User: What surface of the target does this nanobody cover?
The target is an RNase H family protein from Solanum: MEVMKNFTESQDKRIGSSIEKMGDRDRSDVRGQVYSILESPVFELYTTEQRIKAAMILCKDDKKMELFLRMGEHDRQTMMWMAVHDKL
The starting nanobody is: EVQLVESGGGLVQTGDSLRLSCAASGSGVLSNRAAWFRQAPGKQRELVARVESPNSKDYADFAKVRFTISRDTAKQTVYLQMSSLRPEDTAVYYCAVLHNAQAYWGQGTQVTVSS

Computed backbone of the complex, before any changes:
Amino acid sequence: MEVMKNFTESQDKRIGSSIEKMGDRDRSDVRGQVYSILESPVFELYTTEQRIKAAMILCKDDKKMELFLRMGEHDRQTMMWMAVHDKL
Amino acid sequence: EVQLVESGGGLVQTGDSLRLSCAASGSGVLSNRAAWFRQAPGKQRELVARVESPNSKDYADFAKVRFTISRDTAKQTVYLQMSSLRPEDTAVYYCAVLHNAQAYWGQGTQVTVSS
Repeated sequence: MEVMKNFTESQDKRIGSSIEKMGDRDRSDVRGQVYSILESPVFELYTTEQRIKAAMILCKDDKKMELFLRMGEHDRQTMMWMAVHDKL
Repeated sequence: EVQLVESGGGLVQTGDSLRLSCAASGSGVLSNRAAWFRQAPGKQRELVARVESPNSKDYADFAKVRFTISRDTAKQTVYLQMSSLRPEDTAVYYCAVLHNAQAYWGQGTQVTVSS
């Protein structure tokens, strides 16, 4: 029961490092999640070119990515169709 | 509601031919894109052939010579004609359609090719 650490120094170092990397890592992780969903079975009927087009459209806009990740499967399919057909 | 029913699978010998059928319920279901996929045990599902309006066809490399996809929109049916079958063609074959921005899948039909 003698965990006597310099809390301020240790927490500041961890917090600062997390903030600097979390933003870039979080955005990279979100884009990875979007692409993983676009490769799932519900989208296998689209060509690779169409999936890439949709990924580029979705991933350039943080709001679109956030909506896409929070949607249910039915709405995701509609949003994918819209992206492929230039309706976004 | 769209439903897809595959038929025509079964046990055949190497070198045999087999025709798979996929009957779609619902009006206009085959007006855009339909496809056949397959999944062998322990492998990921893979495209076999795809057809879209008007009659653009796309085949996986293994299927280009031996398989033919076709559709009859009047009968609401998609076909996969498979010839020169090999043991590595053993898989569950699924049909799928893209209708009103939504993907629909059949239950699959087993094809088993013995040596």

Expert: It covers a loop around target Glu44, Leu45, Tyr46 and Thr47, along with helical Gln50, His74, Gln77, Thr78 and Trp81. All structures and binding outcomes here are computed, not measured. Numbering runs sequentially along each chain, without an antibody scheme. Each mutant is built on and compared with the incumbent, the best design so far.

User: What does Q102E do in CDR3?

Expert: It is predicted to weaken binding greatly. Binder Gln102 hydrogen-bonds to target His74, Gln77 and Thr78, and packs against the first two. Glutamate yields no reliable pose, perhaps because it replaces the amide's hydrogen-bond donor with a negative charge.

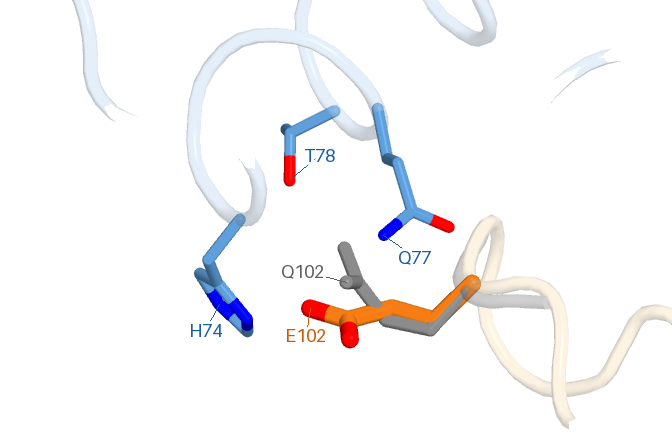
Q102E overlaid on the earlier pose near His74, Gln77 and Thr78, with the old side chain gray, the new one orange and target residues blue. The close-ups each come from a single predicted structure, whose polar contacts are dashed; the text goes by what most predictions agree on, which may be fewer bonds.

User: And L98F, in the same loop?

Expert: Computed binding goes down. Binder Leu98 rests against target Tyr46, whereas the mutant cannot be placed confidently. A rigid ring may fit there less well than leucine.

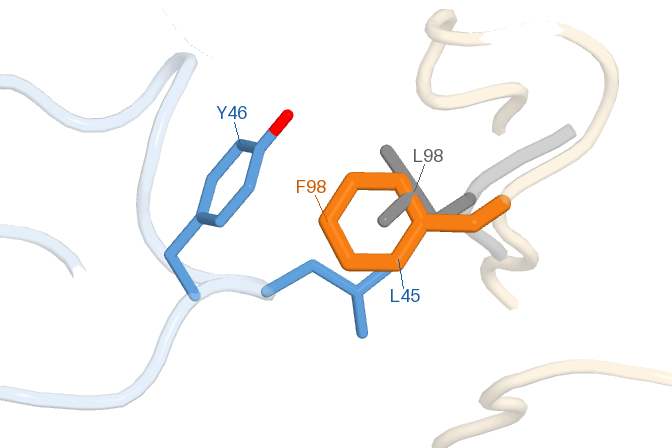
L98F beside target Leu45 and Tyr46.

User: How about R50Q in CDR2?

Expert: Predicted affinity is essentially unchanged, so arginine stays. Binder Arg50 packs against target Thr47. Glutamine only grazes Leu45 and Thr47, but the binder's framework Phe37 gains contact with Leu45, possibly compensating.

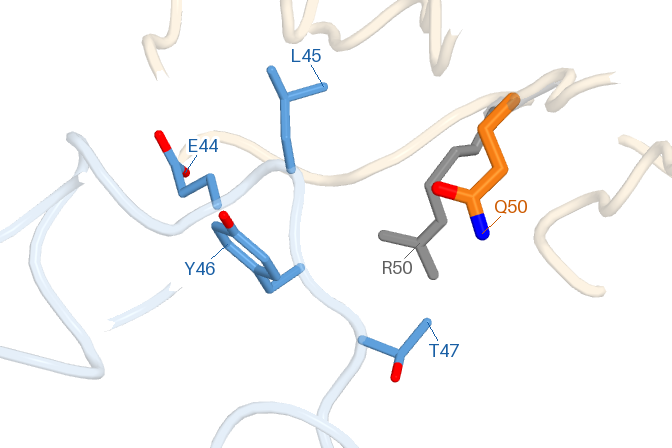
R50Q alongside target residues Glu44 to Thr47.

User: What happens with A96M in CDR3?

Expert: The modelled interface deteriorates sharply. Binder Ala96 sits against target Leu45, and methionine leaves the pose uncertain. There may be too little room for a long side chain.

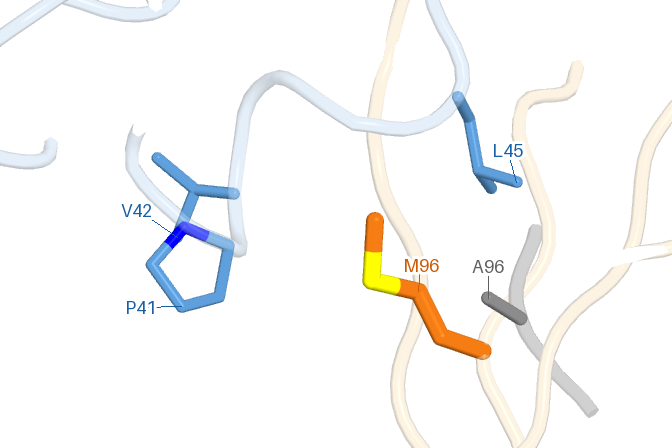
A96M near target Pro41, Val42 and Leu45.

User: And A101N, further along that loop?

Expert: This mutant ranks lower. Binder Ala101 lies against target Trp81, while asparagine gives no dependable pose. A larger, polar group may suit that ring less well than a methyl.

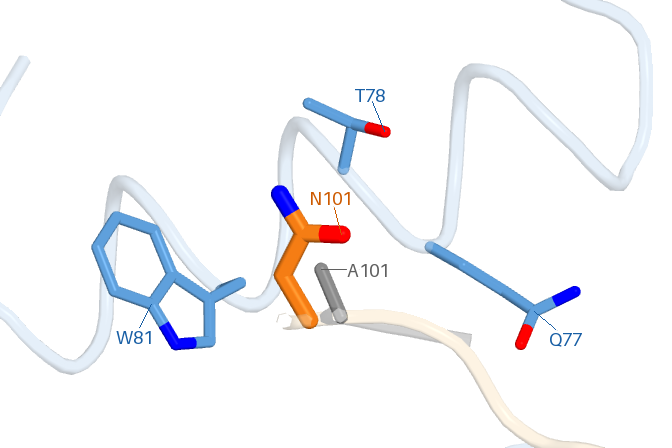
A101N with target Gln77, Thr78 and Trp81.

User: What about Q102M?

Expert: Predicted affinity is much lower, and the pose is unresolved. Methionine has roughly glutamine's reach but cannot reproduce its hydrogen bonds to target His74, Gln77 and Thr78, suggesting that packing alone is insufficient.

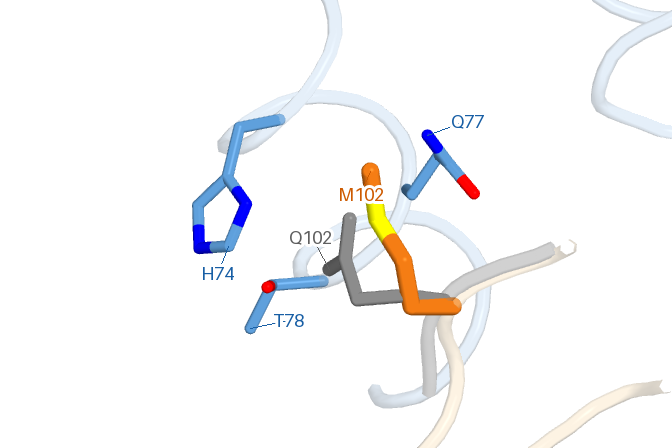
Q102M overlaid on the earlier pose near target His74, Gln77 and Thr78.

User: And Q102V?

Expert: Computed binding goes down steeply, with no trustworthy pose. Valine is short and nonpolar. Like glutamate and methionine, it lacks the amide that probably lets glutamine both donate and accept hydrogen bonds on this target helix.

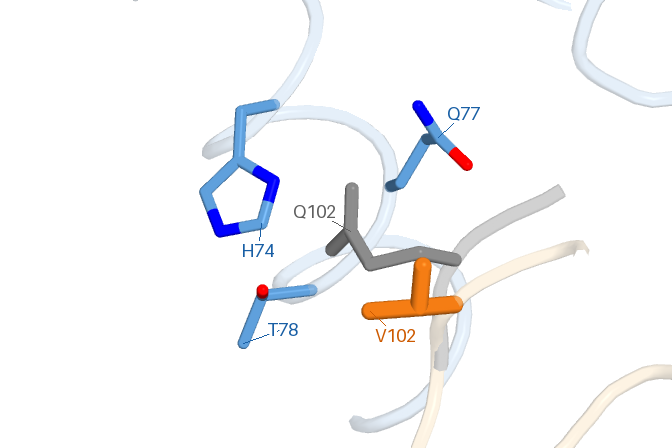
Q102V facing target His74, Gln77 and Thr78.

User: How does A96S fare?

Expert: It is predicted to weaken binding, and its placement is uncertain. Serine is nearly as small as alanine, but its hydroxyl is probably a poorer neighbor for the nonpolar target Leu45.

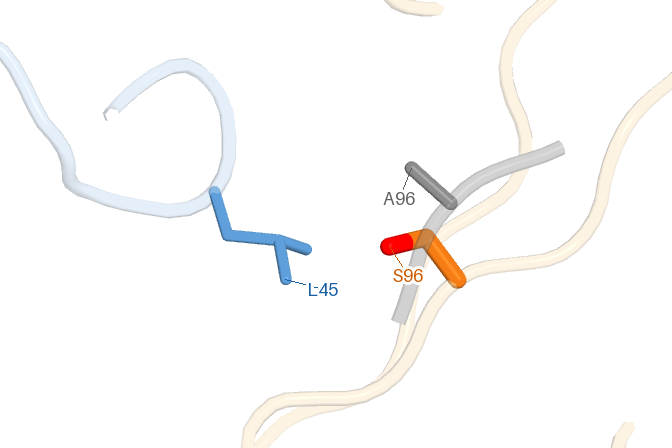
A96S next to target Leu45.

User: What does A101W do?

Expert: The modelled interface deteriorates. Tryptophan could in principle stack on target Trp81, where alanine packs, but no convincing pose emerges. Since asparagine also ranks lower, this spot may favor a small side chain.

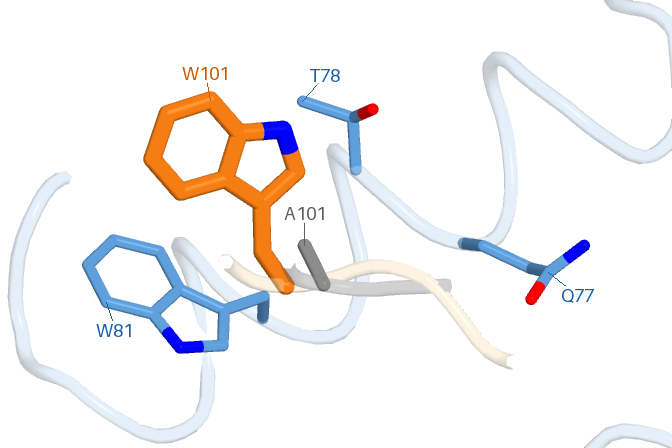
A101W near target Gln77, Thr78 and Trp81.

User: And R50V?

Expert: Predicted affinity is lower. Arginine's contact with target Thr47 gives way to an ill-defined pose. Glutamine is tolerated, so charge seems dispensable in this incumbent; valine may be too short or too nonpolar.

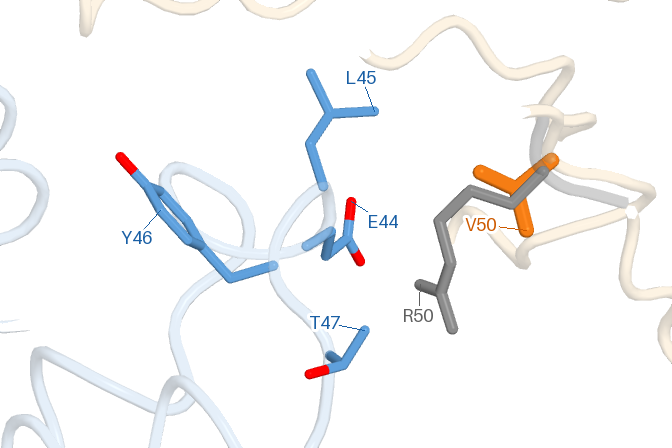
R50V beside target residues Glu44 to Thr47.

User: What about S53G in CDR2?

Expert: It ranks about level with the incumbent and is not kept. Neither serine nor glycine makes lasting contact with the target. Binder Leu98 picks up a contact with target Leu45, without evident benefit.

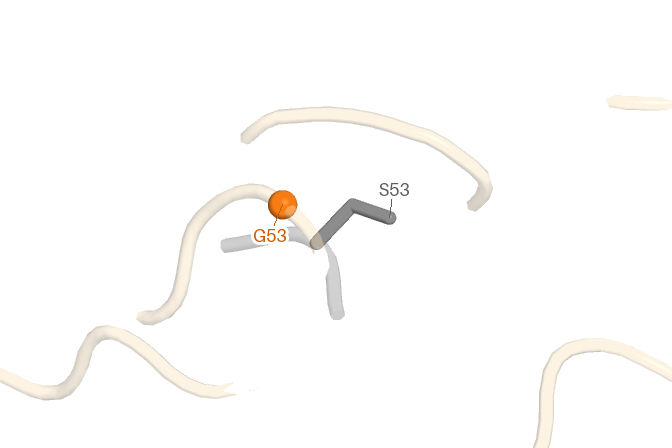
S53G, with no target residue close enough to draw.

User: And A103S in CDR3?

Expert: Computed binding goes up, and this mutant becomes the incumbent. Binder Ala103 hydrogen-bonds to target Gln77 through its backbone. Serine keeps that bond, and its hydroxyl also bonds to Gln77 and the backbone of target Val42. Bridging the target's helix and loop this way plausibly explains the gain.

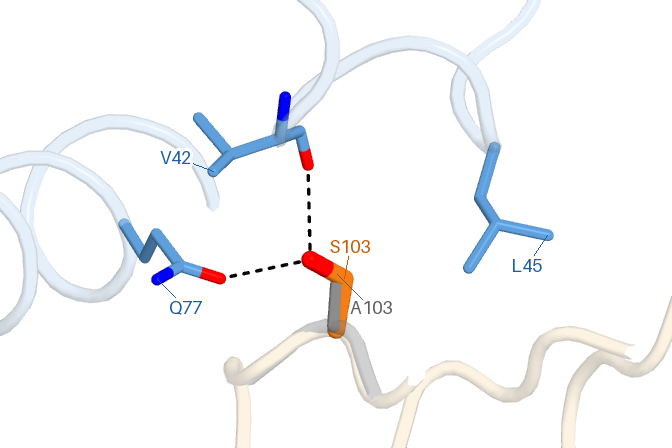
A103S among target Val42, Leu45 and Gln77.

User: What does S103L do from there?

Expert: It ranks far lower, with no credible pose, so serine stays. Leucine lacks the hydroxyl that bonds to target Val42 and Gln77. Alanine lacks it too yet holds a pose, so bulk is probably part of the problem.

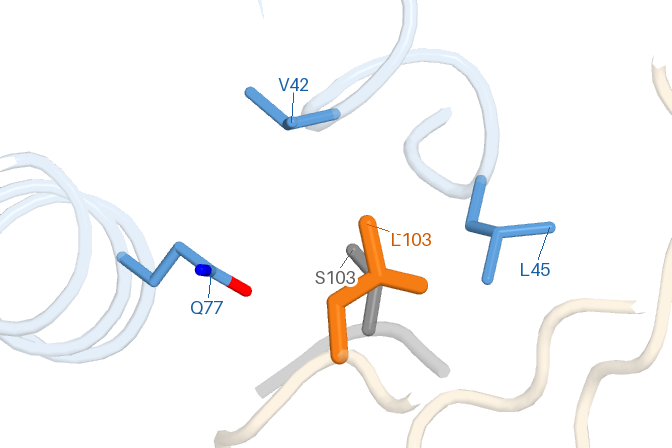
S103L among target Val42, Leu45 and Gln77.

User: How about A96I?

Expert: Predicted affinity is lower. Isoleucine packs against target Leu45 just as alanine does, so the contacts don't explain the drop. Taken with methionine and serine, it suggests a spot best suited to something both small and nonpolar.

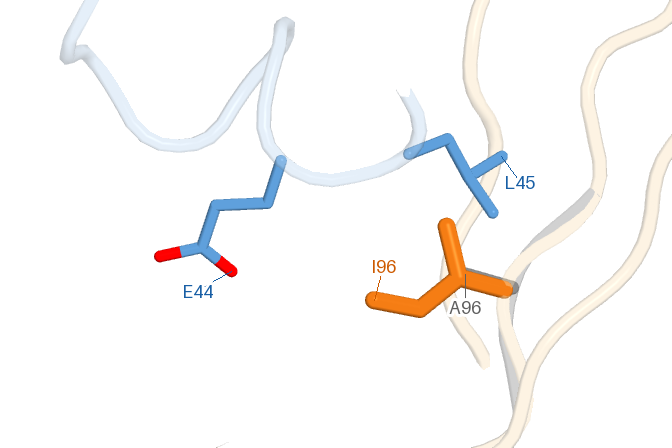
A96I near target Glu44 and Leu45.

User: What happens with N32D in CDR1?

Expert: The modelled interface improves, and the edit joins A103S in the incumbent. Binder Asn32 has no persistent target contact, whereas aspartate hydrogen-bonds to target Trp81. Its carboxylate is probably a better acceptor for the indole NH.

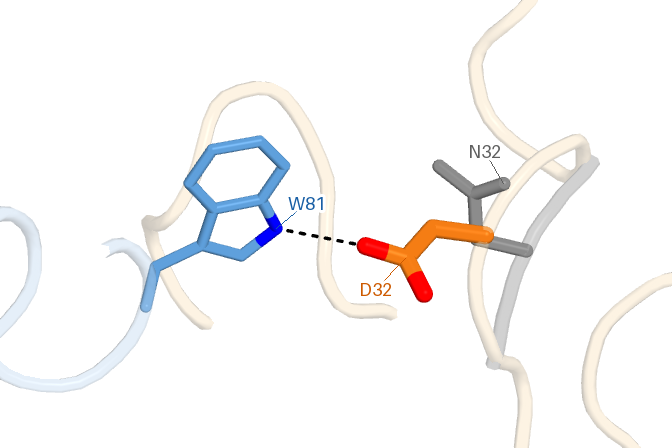
N32D beside target Trp81.

User: And R33V, next door?

Expert: It is predicted to strengthen binding and is carried forward too. Binder Arg33 packs against target Leu45 and hydrogen-bonds to that residue's backbone and to target Gln50. Valine retains only the packing, but binder Arg50 takes over those bonds, and binder Glu52 also bonds to Gln50. The smaller side chain may give CDR2 room to engage.

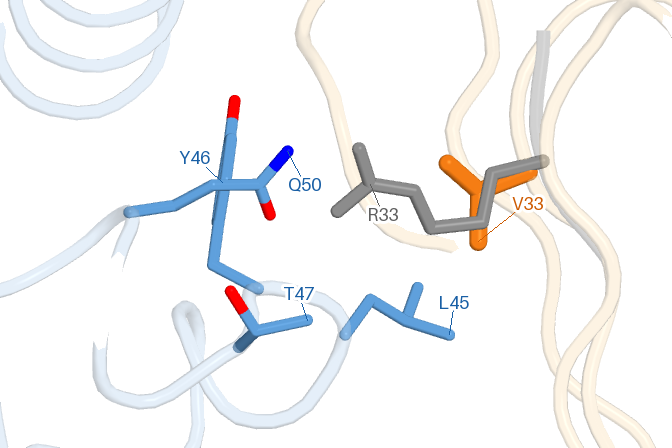
R33V with target Leu45, Tyr46, Thr47 and Gln50.

User: What does D32L do?

Expert: Computed binding goes down. Leucine merely brushes target Trp81 and cannot accept the hydrogen bond that aspartate does, which likely accounts for the loss.

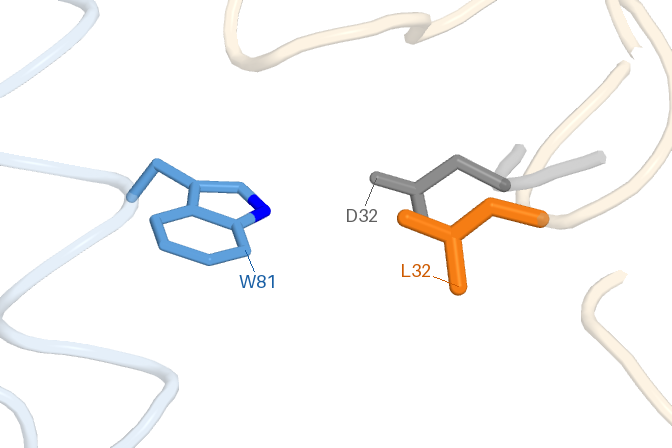
D32L beside target Trp81.

User: And D32P?

Expert: This mutant ranks lower, so aspartate stays. Proline loses the bond to target Trp81 and makes no consistent contact instead. It may also constrain CDR1, although the missing acceptor is what it shares with leucine.

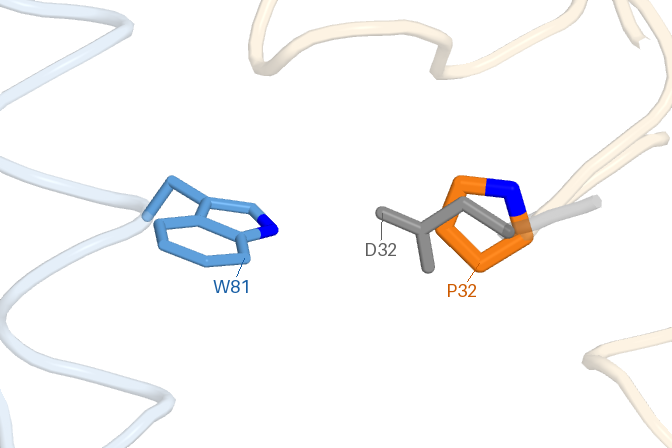
D32P near target Trp81.

User: Which design comes out best overall?

Expert: The one combining A103S, N32D and R33V. Its predicted affinity is much higher than the starting nanobody's, and its interface is confidently modelled.
Its sequence is: EVQLVESGGGLVQTGDSLRLSCAASGSGVLSDVAAWFRQAPGKQRELVARVESPNSKDYADFAKVRFTISRDTAKQTVYLQMSSLRPEDTAVYYCAVLHNAQSYWGQGTQVTVSS

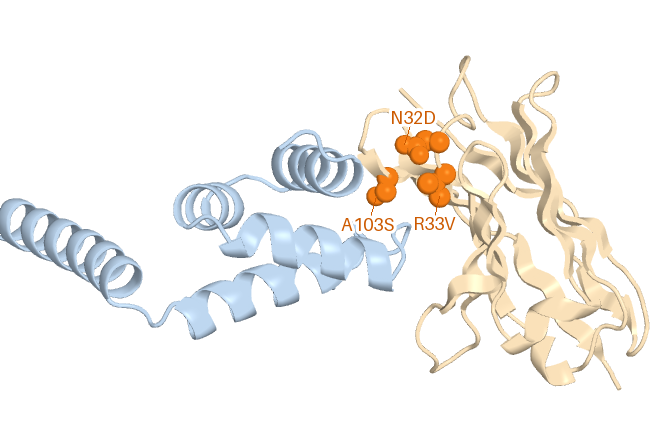
The whole final complex, with the target pale blue, the binder pale orange and the side chains that differ from the start as orange spheres.

User: So what does this target want from a binder?

Expert: At the target's His74, Gln77 and Thr78, the predictions favor a neutral amide, supplied by binder Gln102, and a small hydroxyl, binder Ser103, linking Gln77 to the backbone of target Val42. Target Trp81 suits a hydrogen-bond acceptor, binder Asp32, and a small packing partner, binder Ala101.

On the target's loop, they favor compact nonpolar side chains: binder Val33 and Ala96 against Leu45, and binder Leu98 against Tyr46. With valine at 33, binder Arg50 reaches the backbone of target Leu45 and joins binder Glu52 in bonding to target Gln50. The nanobody's framework meets target Glu44 through a salt bridge from Arg45 and packing from Phe37 and Trp105, though no edit tests those positions.

The predictions disfavor giving up the amide at binder position 102, adding bulk at 96, 101 or 103, and placing a hydroxyl at 96, phenylalanine at 98, valine at 50, or leucine or proline at 32.